The target was RidA, an enamine deaminase of the YjgF/YER057c/UK114 family from the Terrabacteria group, with the sequence: MSHLERVDPPELARASGFSHAVVAQPGRTVFLAGQTAMDAEGRIVGGDVVAQFEQALGNLLTALRTAGGEPAHLASLTVYAVDLADYRARARDVGAVWRRLVGSDYPAMAGIGVARLWDDEALVEVQGTAVLPD

The starting binder was a 120-residue nanobody: QVQLVESGGALVQPGGSLRLSCAASGRTDGIGSMRWYRQAPGKEREWVAYINSFGNMKLYEDSVKGRFTISRDDARNTVYLQMNSLKPEDTAVYYCAAADLRDGKGIEYWGQGTQVTVSS

Computed backbone of the complex, before any changes:
């Protein structure tokens, strides 16, 4: 059974690609640093926001797995984009990446436009929190 | 409905220059990021350059950095690729692609391609 309960209140607009709330059973909380599309050599890779989102999410999931978690343990995620309209225009492709790397489990999420990110070539950054059973 | 048409492909000598254009028509008031790709015979299509919807972020594939420049003219709904110091390995069909900001459904539009040949 799921360690996380995903809540979709009928009073709110139907969630698509996120959960309105996530309730975690007691467990180990993992705070995941923000990730961009940085490779092992410190270079930002990927030629568009979808390619960079895939690399960034992959990096975040690597940190989660190293901490003993699985993608389904993500409780909360924030996406920062330097061109939010561009990110939204690619939502279908971003969703396909999510399904491939995480599956159908969605954390509580926000998507936020920012003026710039720490890494000059970064189009997107993801930051999240997971809760692991026991 | 957005249509993209590339132009400017030609035969050019090594070391030469060429400027490609990608003109958008139709419902163009929501054109977002624009990108160039290329495909050499027998090879997979590869990304070349990216410009965001504001024109203030430009990214390049490593092999073209310093030689190619992407730009956009939103008044004409056109993106350009200025290619300098051309090499035989730049020979390919060049395609442009654009995101549609209005749909939010991830719909991309692709042009038909324009041939660039770099040969002595």
């Amino acid at each position: 059974m799921s360690h996380l309960e995903r809540v979709d209140p009928p009073e709110l607009a139907r969630a698509s690609g996120f959960s309105h709330a996530v309730v975690a059973q007691p467990g180990r909380t993992v705070f995941l640093a923000g990730q961009t599309a940085m490779d092992a050599e410190g270079r930002i890779v990927g030629g568009d926001v979808v390619a960079q989102f895939e690399q960034a999410l992959g990096n975040l999931l690597t940190a989660l797995r190293t901490a003993g978690g699985e993608p389904a343990h993500l409780a909360s995620l924030t996406v920062y984009a330097v061109d939010l309209a561009d990110y939204r225009a690619r939502a279908r492709d971003v969703g396909a990446v999510w399904r491939r790397l995480v599956g159908s489990d969605y954390p509580a999420m926000a998507g936020i436009g920012v003026a710039r990110l720490w890494d000059d070539e970064a189009l997107v950054e993801v930051q999240g929190t997971a809760v692991l059973p026991d | 409905q957005v249509q993209l048409v590339e132009s400017g492909g030609a035969l050019v000598q090594p070391g030469g220059s060429l400027r490609l254009s990608c003109a958008a028509s139709g419902r163009t008031d929501g054109i977002g990021s624009m990108r160039w790709y290329r495909q050499a015979p027998g090879k997979e299509r590869e990304w070349v350059a990216y410009i965001n919807s504001f024109g203030n972020m430009k990214l390049y594939e490593d092999s073209v950095k310093g030689r190619f420049t992407i730009s956009r003219d939103d008044a004409r709904n056109t993106v350009y690729l200025q290619m300098n110091s051309l090499k035989p390995e730049d020979t390919a069909v060049y395609y442009c692609a654009a995101a549609d900001l209005r749909d939010g459904k991830g719909i991309e539009y692709w042009g038909q391609g324009t041939q660039v040949t770099v040969s002595s």

The site combined a helical stretch of the target, from Ala85 to Asp93, with loops bearing Gly47, Asp48, Val82, Asp83, Glu121 and Leu123. Numbering is sequential along each chain and follows no antibody scheme. All structures were modelled rather than measured, so every effect on binding is a prediction. Each variant was made from, and compared with, the current lead.

The first variant put threonine in place of Gly32 in CDR1, which had no steady contact, and isoleucine in place of Met57 in CDR2, which lay against target Val82, Glu121 and Leu123. Predicted binding rose, and both replacements were kept. Thr32 met target Ala85 and hydrogen-bonded to Asp86, while Ile57 retained Val82 and Leu123. Binder Ser33 also gained a backbone hydrogen bond to target Asp86, and binder Leu101 reached target Arg88. Neither replacement could be credited alone.

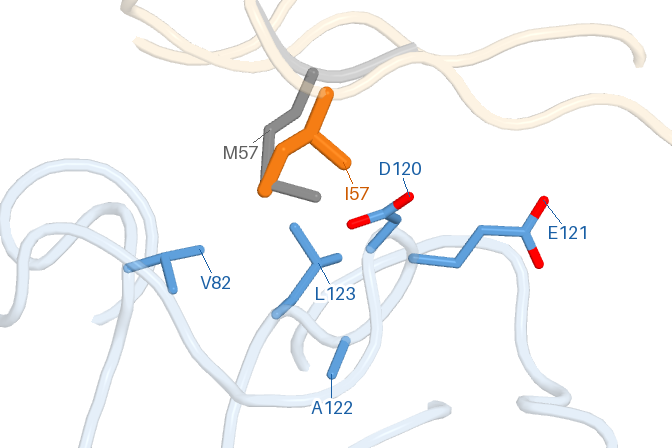
Isoleucine (orange) in place of Met57 (gray), with target Val82, Glu121 and Leu123 in blue. The close-ups each come from a single predicted structure, whose polar contacts are dashed; the text goes by what most predictions agree on, which may be fewer bonds.

Asparagine was tried in place of Ser53, a CDR2 residue that hydrogen-bonded to target Asp83 through both backbone and side chain. The modelled binder appeared to underperform the current lead by far. No reliable pose emerged; the longer amide may have fitted poorly where the small hydroxyl had sat.

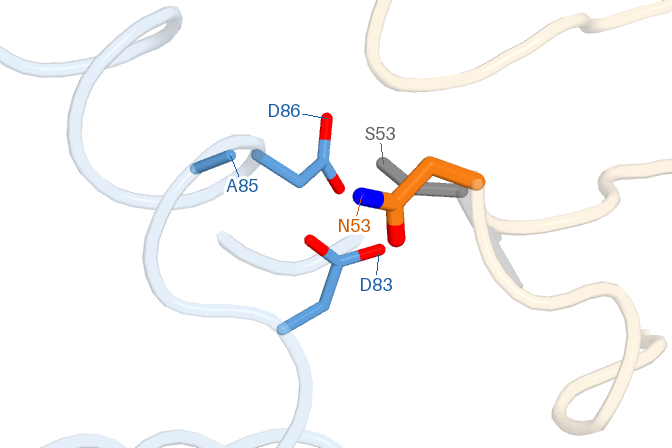
Asparagine in place of Ser53, overlaid on the earlier pose near target Asp83 and Asp86.

Tyrosine in place of Ser33 altered a CDR1 residue whose backbone and hydroxyl both bonded to target Asp86. There was reason to expect much weaker binding. The complex could not be modelled with confidence, plausibly because a ring was too bulky so near the carboxylate.

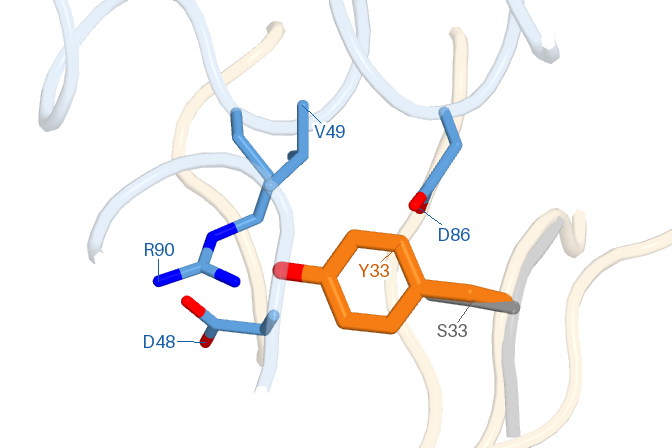
Tyrosine in place of Ser33, overlaid on the earlier pose near target Asp48, Asp86 and Arg90.

In CDR3, glutamate went in place of Lys105, which only grazed target Ala89 and Arg92. Computed affinity increased greatly, and this variant became the current lead. Glu105 formed a salt bridge with target Arg92, although binder Gly106 lost its backbone hydrogen bond to target Ala89. Either the new pairing or the removal of a positive charge beside the arginine could have accounted for the gain.

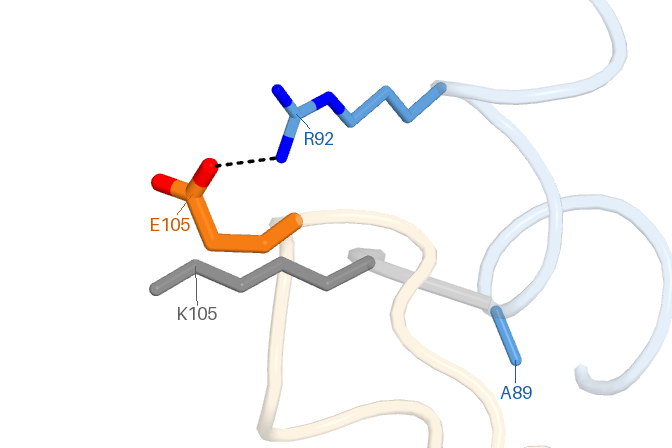
Glutamate in place of Lys105, with target Ala89 and Arg92.

Serine in place of Phe54, whose ring rested on target Asp83 from CDR2, was predicted to enhance affinity and was carried forward. Ser54 made no lasting contact, so new interactions did not explain the result. Perhaps removing the ring left the aspartate better hydrated.

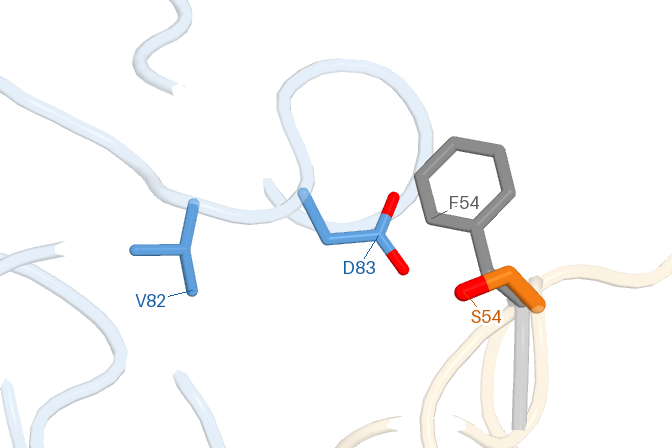
Serine in place of Phe54, with target Val82 and Asp83.

Valine in place of Gly106 added a side chain where CDR3 skimmed target Arg88, Ala89 and Arg92. As a result, much predicted affinity was lost. The pose became uncertain, suggesting that the loop needed glycine's small size or backbone freedom beside the helix.

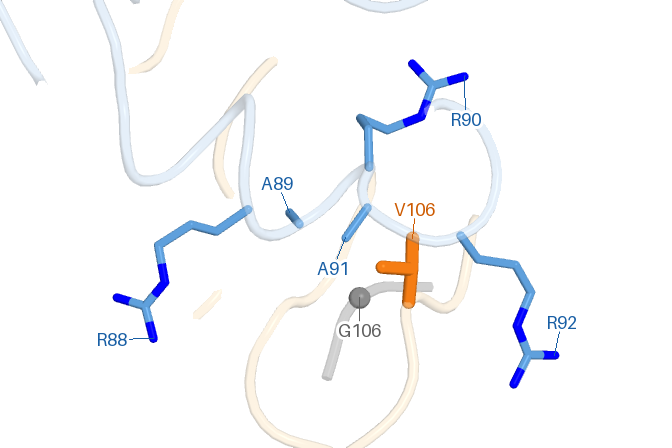
Valine in place of Gly106, with target Arg88, Ala89 and Arg92.

Tryptophan was put in place of Tyr50, a CDR2 residue that lay against target Gly47, Asp48 and Leu123 and hydrogen-bonded to Asp86. Modelled binding dropped steeply. No dependable arrangement was found, and the indole was probably too large for this space.

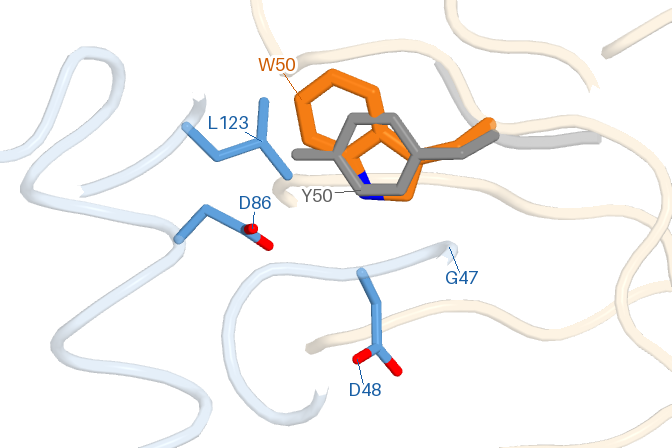
Tryptophan in place of Tyr50, with target Gly47, Asp48, Asp86 and Leu123.

Another variant combined tyrosine in place of Thr32, which contacted target Ala85 and Asp86, with arginine in place of Ser53, the partner of target Asp83. In the predictions it fell far short of the current lead and could not be placed reliably. Two small hydroxyl residues had become bulky, and either change might have been responsible.

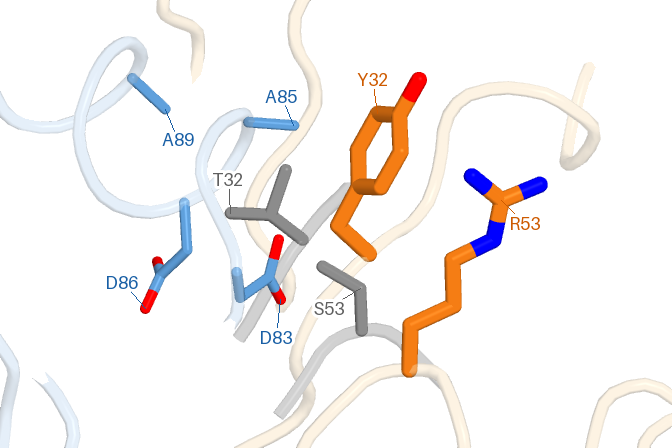
Tyrosine in place of Thr32 and arginine in place of Ser53, with target Asp83, Ala85 and Asp86.

Isoleucine in place of Tyr50 set an aliphatic group where the phenol had met target Gly47, Asp48, Asp86 and Leu123. Binding was expected to be far weaker. The model gave no trustworthy pose; a short, branched chain presumably could not cover the same surface as a flat ring.

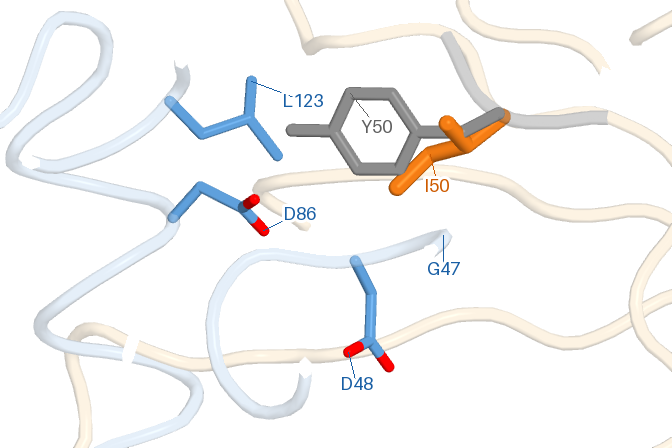
Isoleucine in place of Tyr50, overlaid on the earlier pose near target Gly47, Asp48 and Leu123.

Isoleucine was also tried in place of Thr32, which touched target Ala85 and hydrogen-bonded to Asp86. Predicted affinity decreased sharply relative to the current lead, and the binding geometry was unresolved. Isoleucine shares threonine's branching, so the missing hydroxyl or the added bulk was the likely cause.

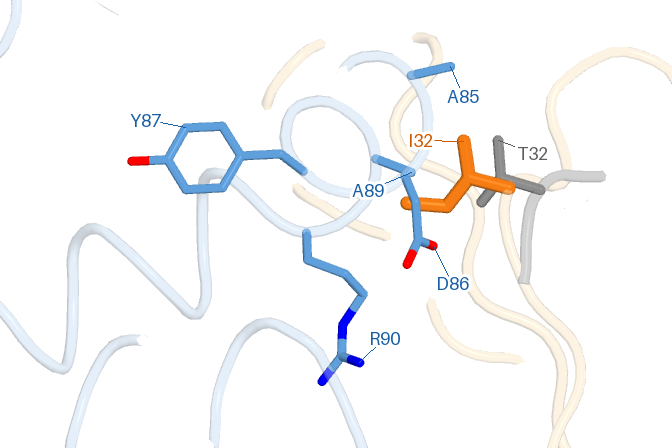
Isoleucine in place of Thr32, overlaid on the earlier pose near target Ala85 and Asp86.

Asparagine in place of Ile57, which sat against target Val82 and Leu123, was predicted to reduce affinity greatly. No convincing complex resulted, consistent with a polar amide being a poor partner for two hydrophobic side chains.

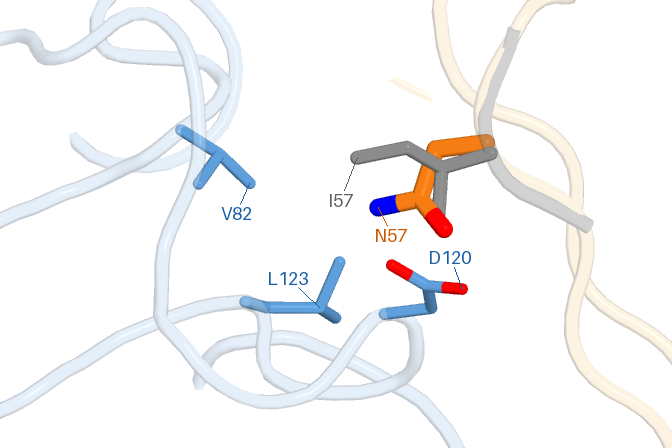
Asparagine in place of Ile57, overlaid on the earlier pose near target Val82 and Leu123.

Isoleucine in place of Ser53 again changed the residue hydrogen-bonded to target Asp83. A great deal of computed affinity was lost. Ile53 only brushed that aspartate, and binder Ser33 lost its backbone bond to target Asp86. Like the asparagine variant, this suggested a need for a side chain both small and polar.

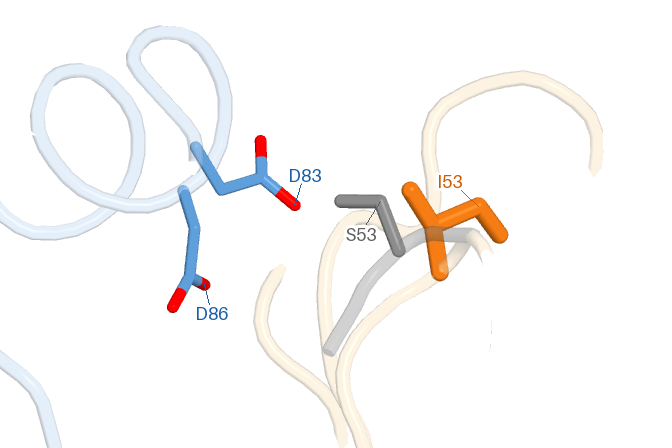
Isoleucine in place of Ser53, with target Asp83 and Asp86.

Serine in place of Thr32 took a methyl group from the residue contacting target Ala85 and Asp86. Predicted binding dropped markedly. Ser32 still bonded to Asp86 but no longer met Ala85, and binder Ser33 lost its backbone bond to target Asp86. A new hydrogen bond from binder Tyr37 to target Asp48 did not compensate. The methyl probably helped seat CDR1 on the helix.

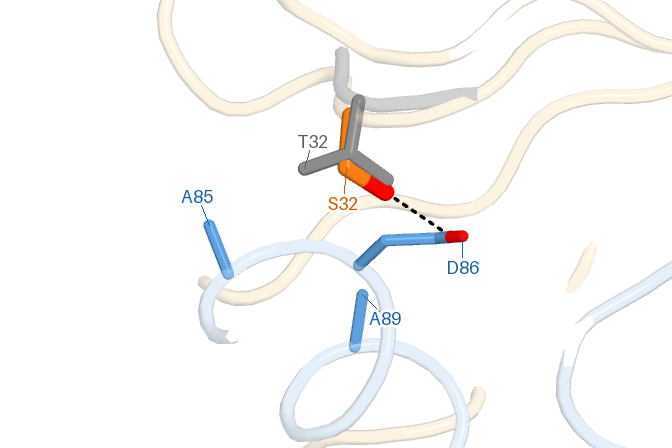
Serine in place of Thr32, with target Ala85, Asp86 and Ala89.

Glutamine went in place of Asp100, a CDR3 residue in marginal contact with target Ala89. The modelled binder appeared to outbind the current lead and succeeded it. Gln100 remained just as peripheral, while binder Glu108 stopped packing against target Arg90 but kept their salt bridge. These contacts did not explain the gain.

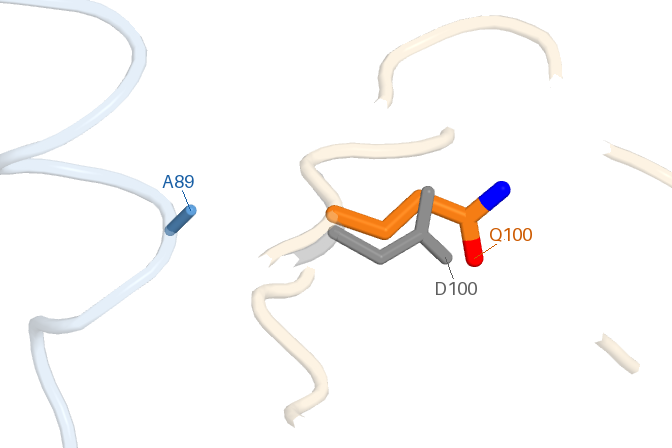
Glutamine in place of Asp100, with target Ala89.

Phenylalanine in place of Tyr50 removed the hydroxyl that bonded to target Asp86. There was reason to expect neither stronger nor weaker binding, and tyrosine was retained. Phe50 still lay against target Gly47, Asp48 and Leu123. Taken with the tryptophan and isoleucine variants, this implied that the ring's size and shape mattered more than the hydrogen bond.

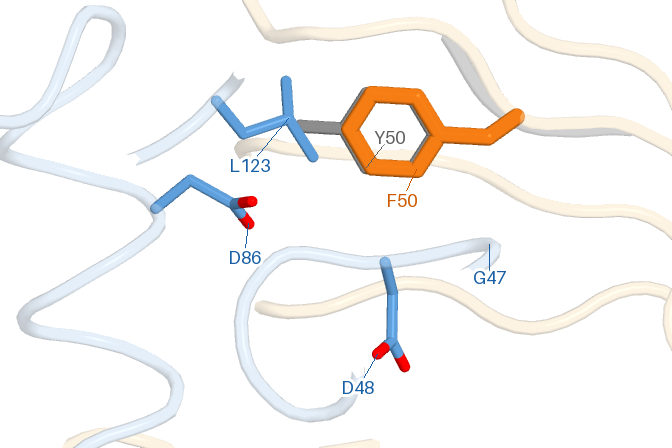
Phenylalanine in place of Tyr50, with target Gly47, Asp48, Asp86 and Leu123.

Glutamine was tried in place of Gly106, which lightly touched target Arg88, Ala89 and Arg92. Computed affinity decreased relative to the current lead. Gln106 contacted target Ala89 and Ala91 and bonded to the backbone of Arg92, but binder Leu101 lost its contact with target Ala85. Accommodating the side chain may have shifted the rest of CDR3.

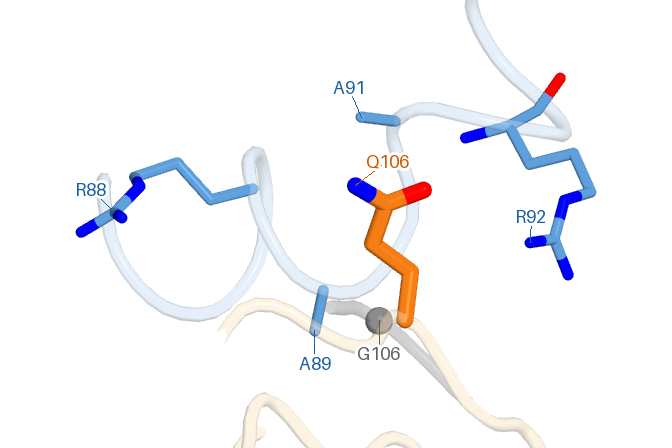
Glutamine in place of Gly106, with target Ala89, Ala91 and Arg92.

Glutamine in place of Glu105, the salt-bridge partner of target Arg92, was predicted to preserve affinity, and the current lead stood. Gln105 had no persistent contact. The earlier gain at this position therefore probably owed more to removing lysine than to forming the bridge.

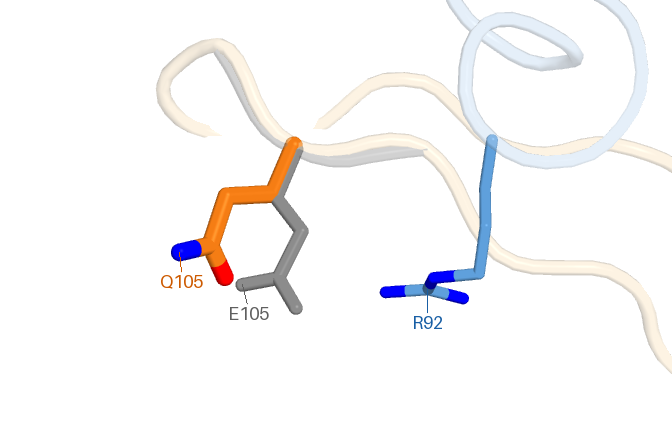
Glutamine in place of Glu105, with target Arg92.

Phenylalanine in place of Tyr50, which met target Gly47, Asp48, Asp86 and Leu123, was paired with leucine in place of Gly106, which skirted the target helix. Predicted affinity suffered a large loss, and no pose could be assigned with confidence. Because phenylalanine alone had been neutral, leucine was the likely cause.

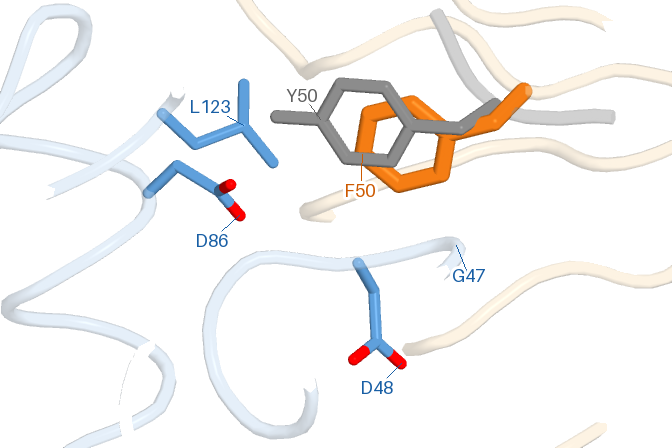
Phenylalanine in place of Tyr50 in the paired variant, with target Gly47, Asp48, Asp86 and Leu123.

The best design overall carried Thr32, Ser54, Ile57, Gln100 and Glu105, and was predicted to bind far better than the start. Its sequence was: QVQLVESGGALVQPGGSLRLSCAASGRTDGITSMRWYRQAPGKEREWVAYINSSGNIKLYEDSVKGRFTISRDDARNTVYLQMNSLKPEDTAVYYCAAAQLRDGEGIEYWGQGTQVTVSS

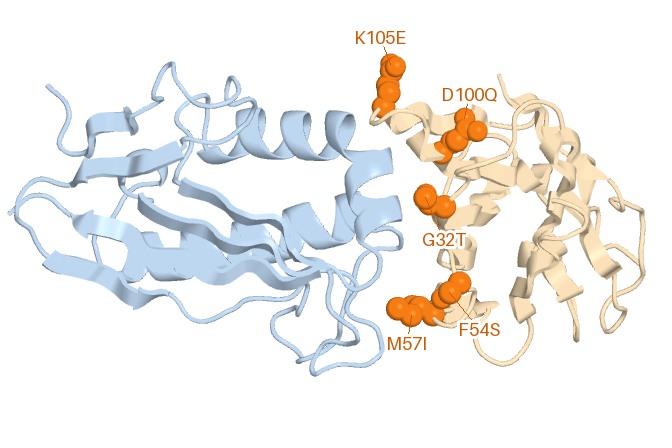
The final complex, with the target pale blue, the binder pale orange and side chains differing from the start as orange spheres.

The predictions favored a binder that met the target's aspartates with small hydroxyl residues: Thr32 and Ser33 at target Asp86, and Ser53 at target Asp83. At binder position 32, threonine's methyl also appeared to matter. Position 50 was best served by a single aromatic ring, tyrosine or phenylalanine, and position 57 by a hydrophobic side chain against target Val82 and Leu123. Binder Arg35, Lys65 and Glu108 formed salt bridges with target Asp48, Glu121 and Arg90, respectively, and binder Trp47, Leu59 and Leu101 added packing, but none of these was varied.

Elsewhere in the binder, the predictions favored glycine at 106, glutamate or glutamine at 105, serine over phenylalanine at 54, and glutamine over aspartate at 100. They disfavored bulkier side chains at 32, 33, 53 and 106, tryptophan or isoleucine at 50, a polar amide at 57, and a lysine facing target Arg92.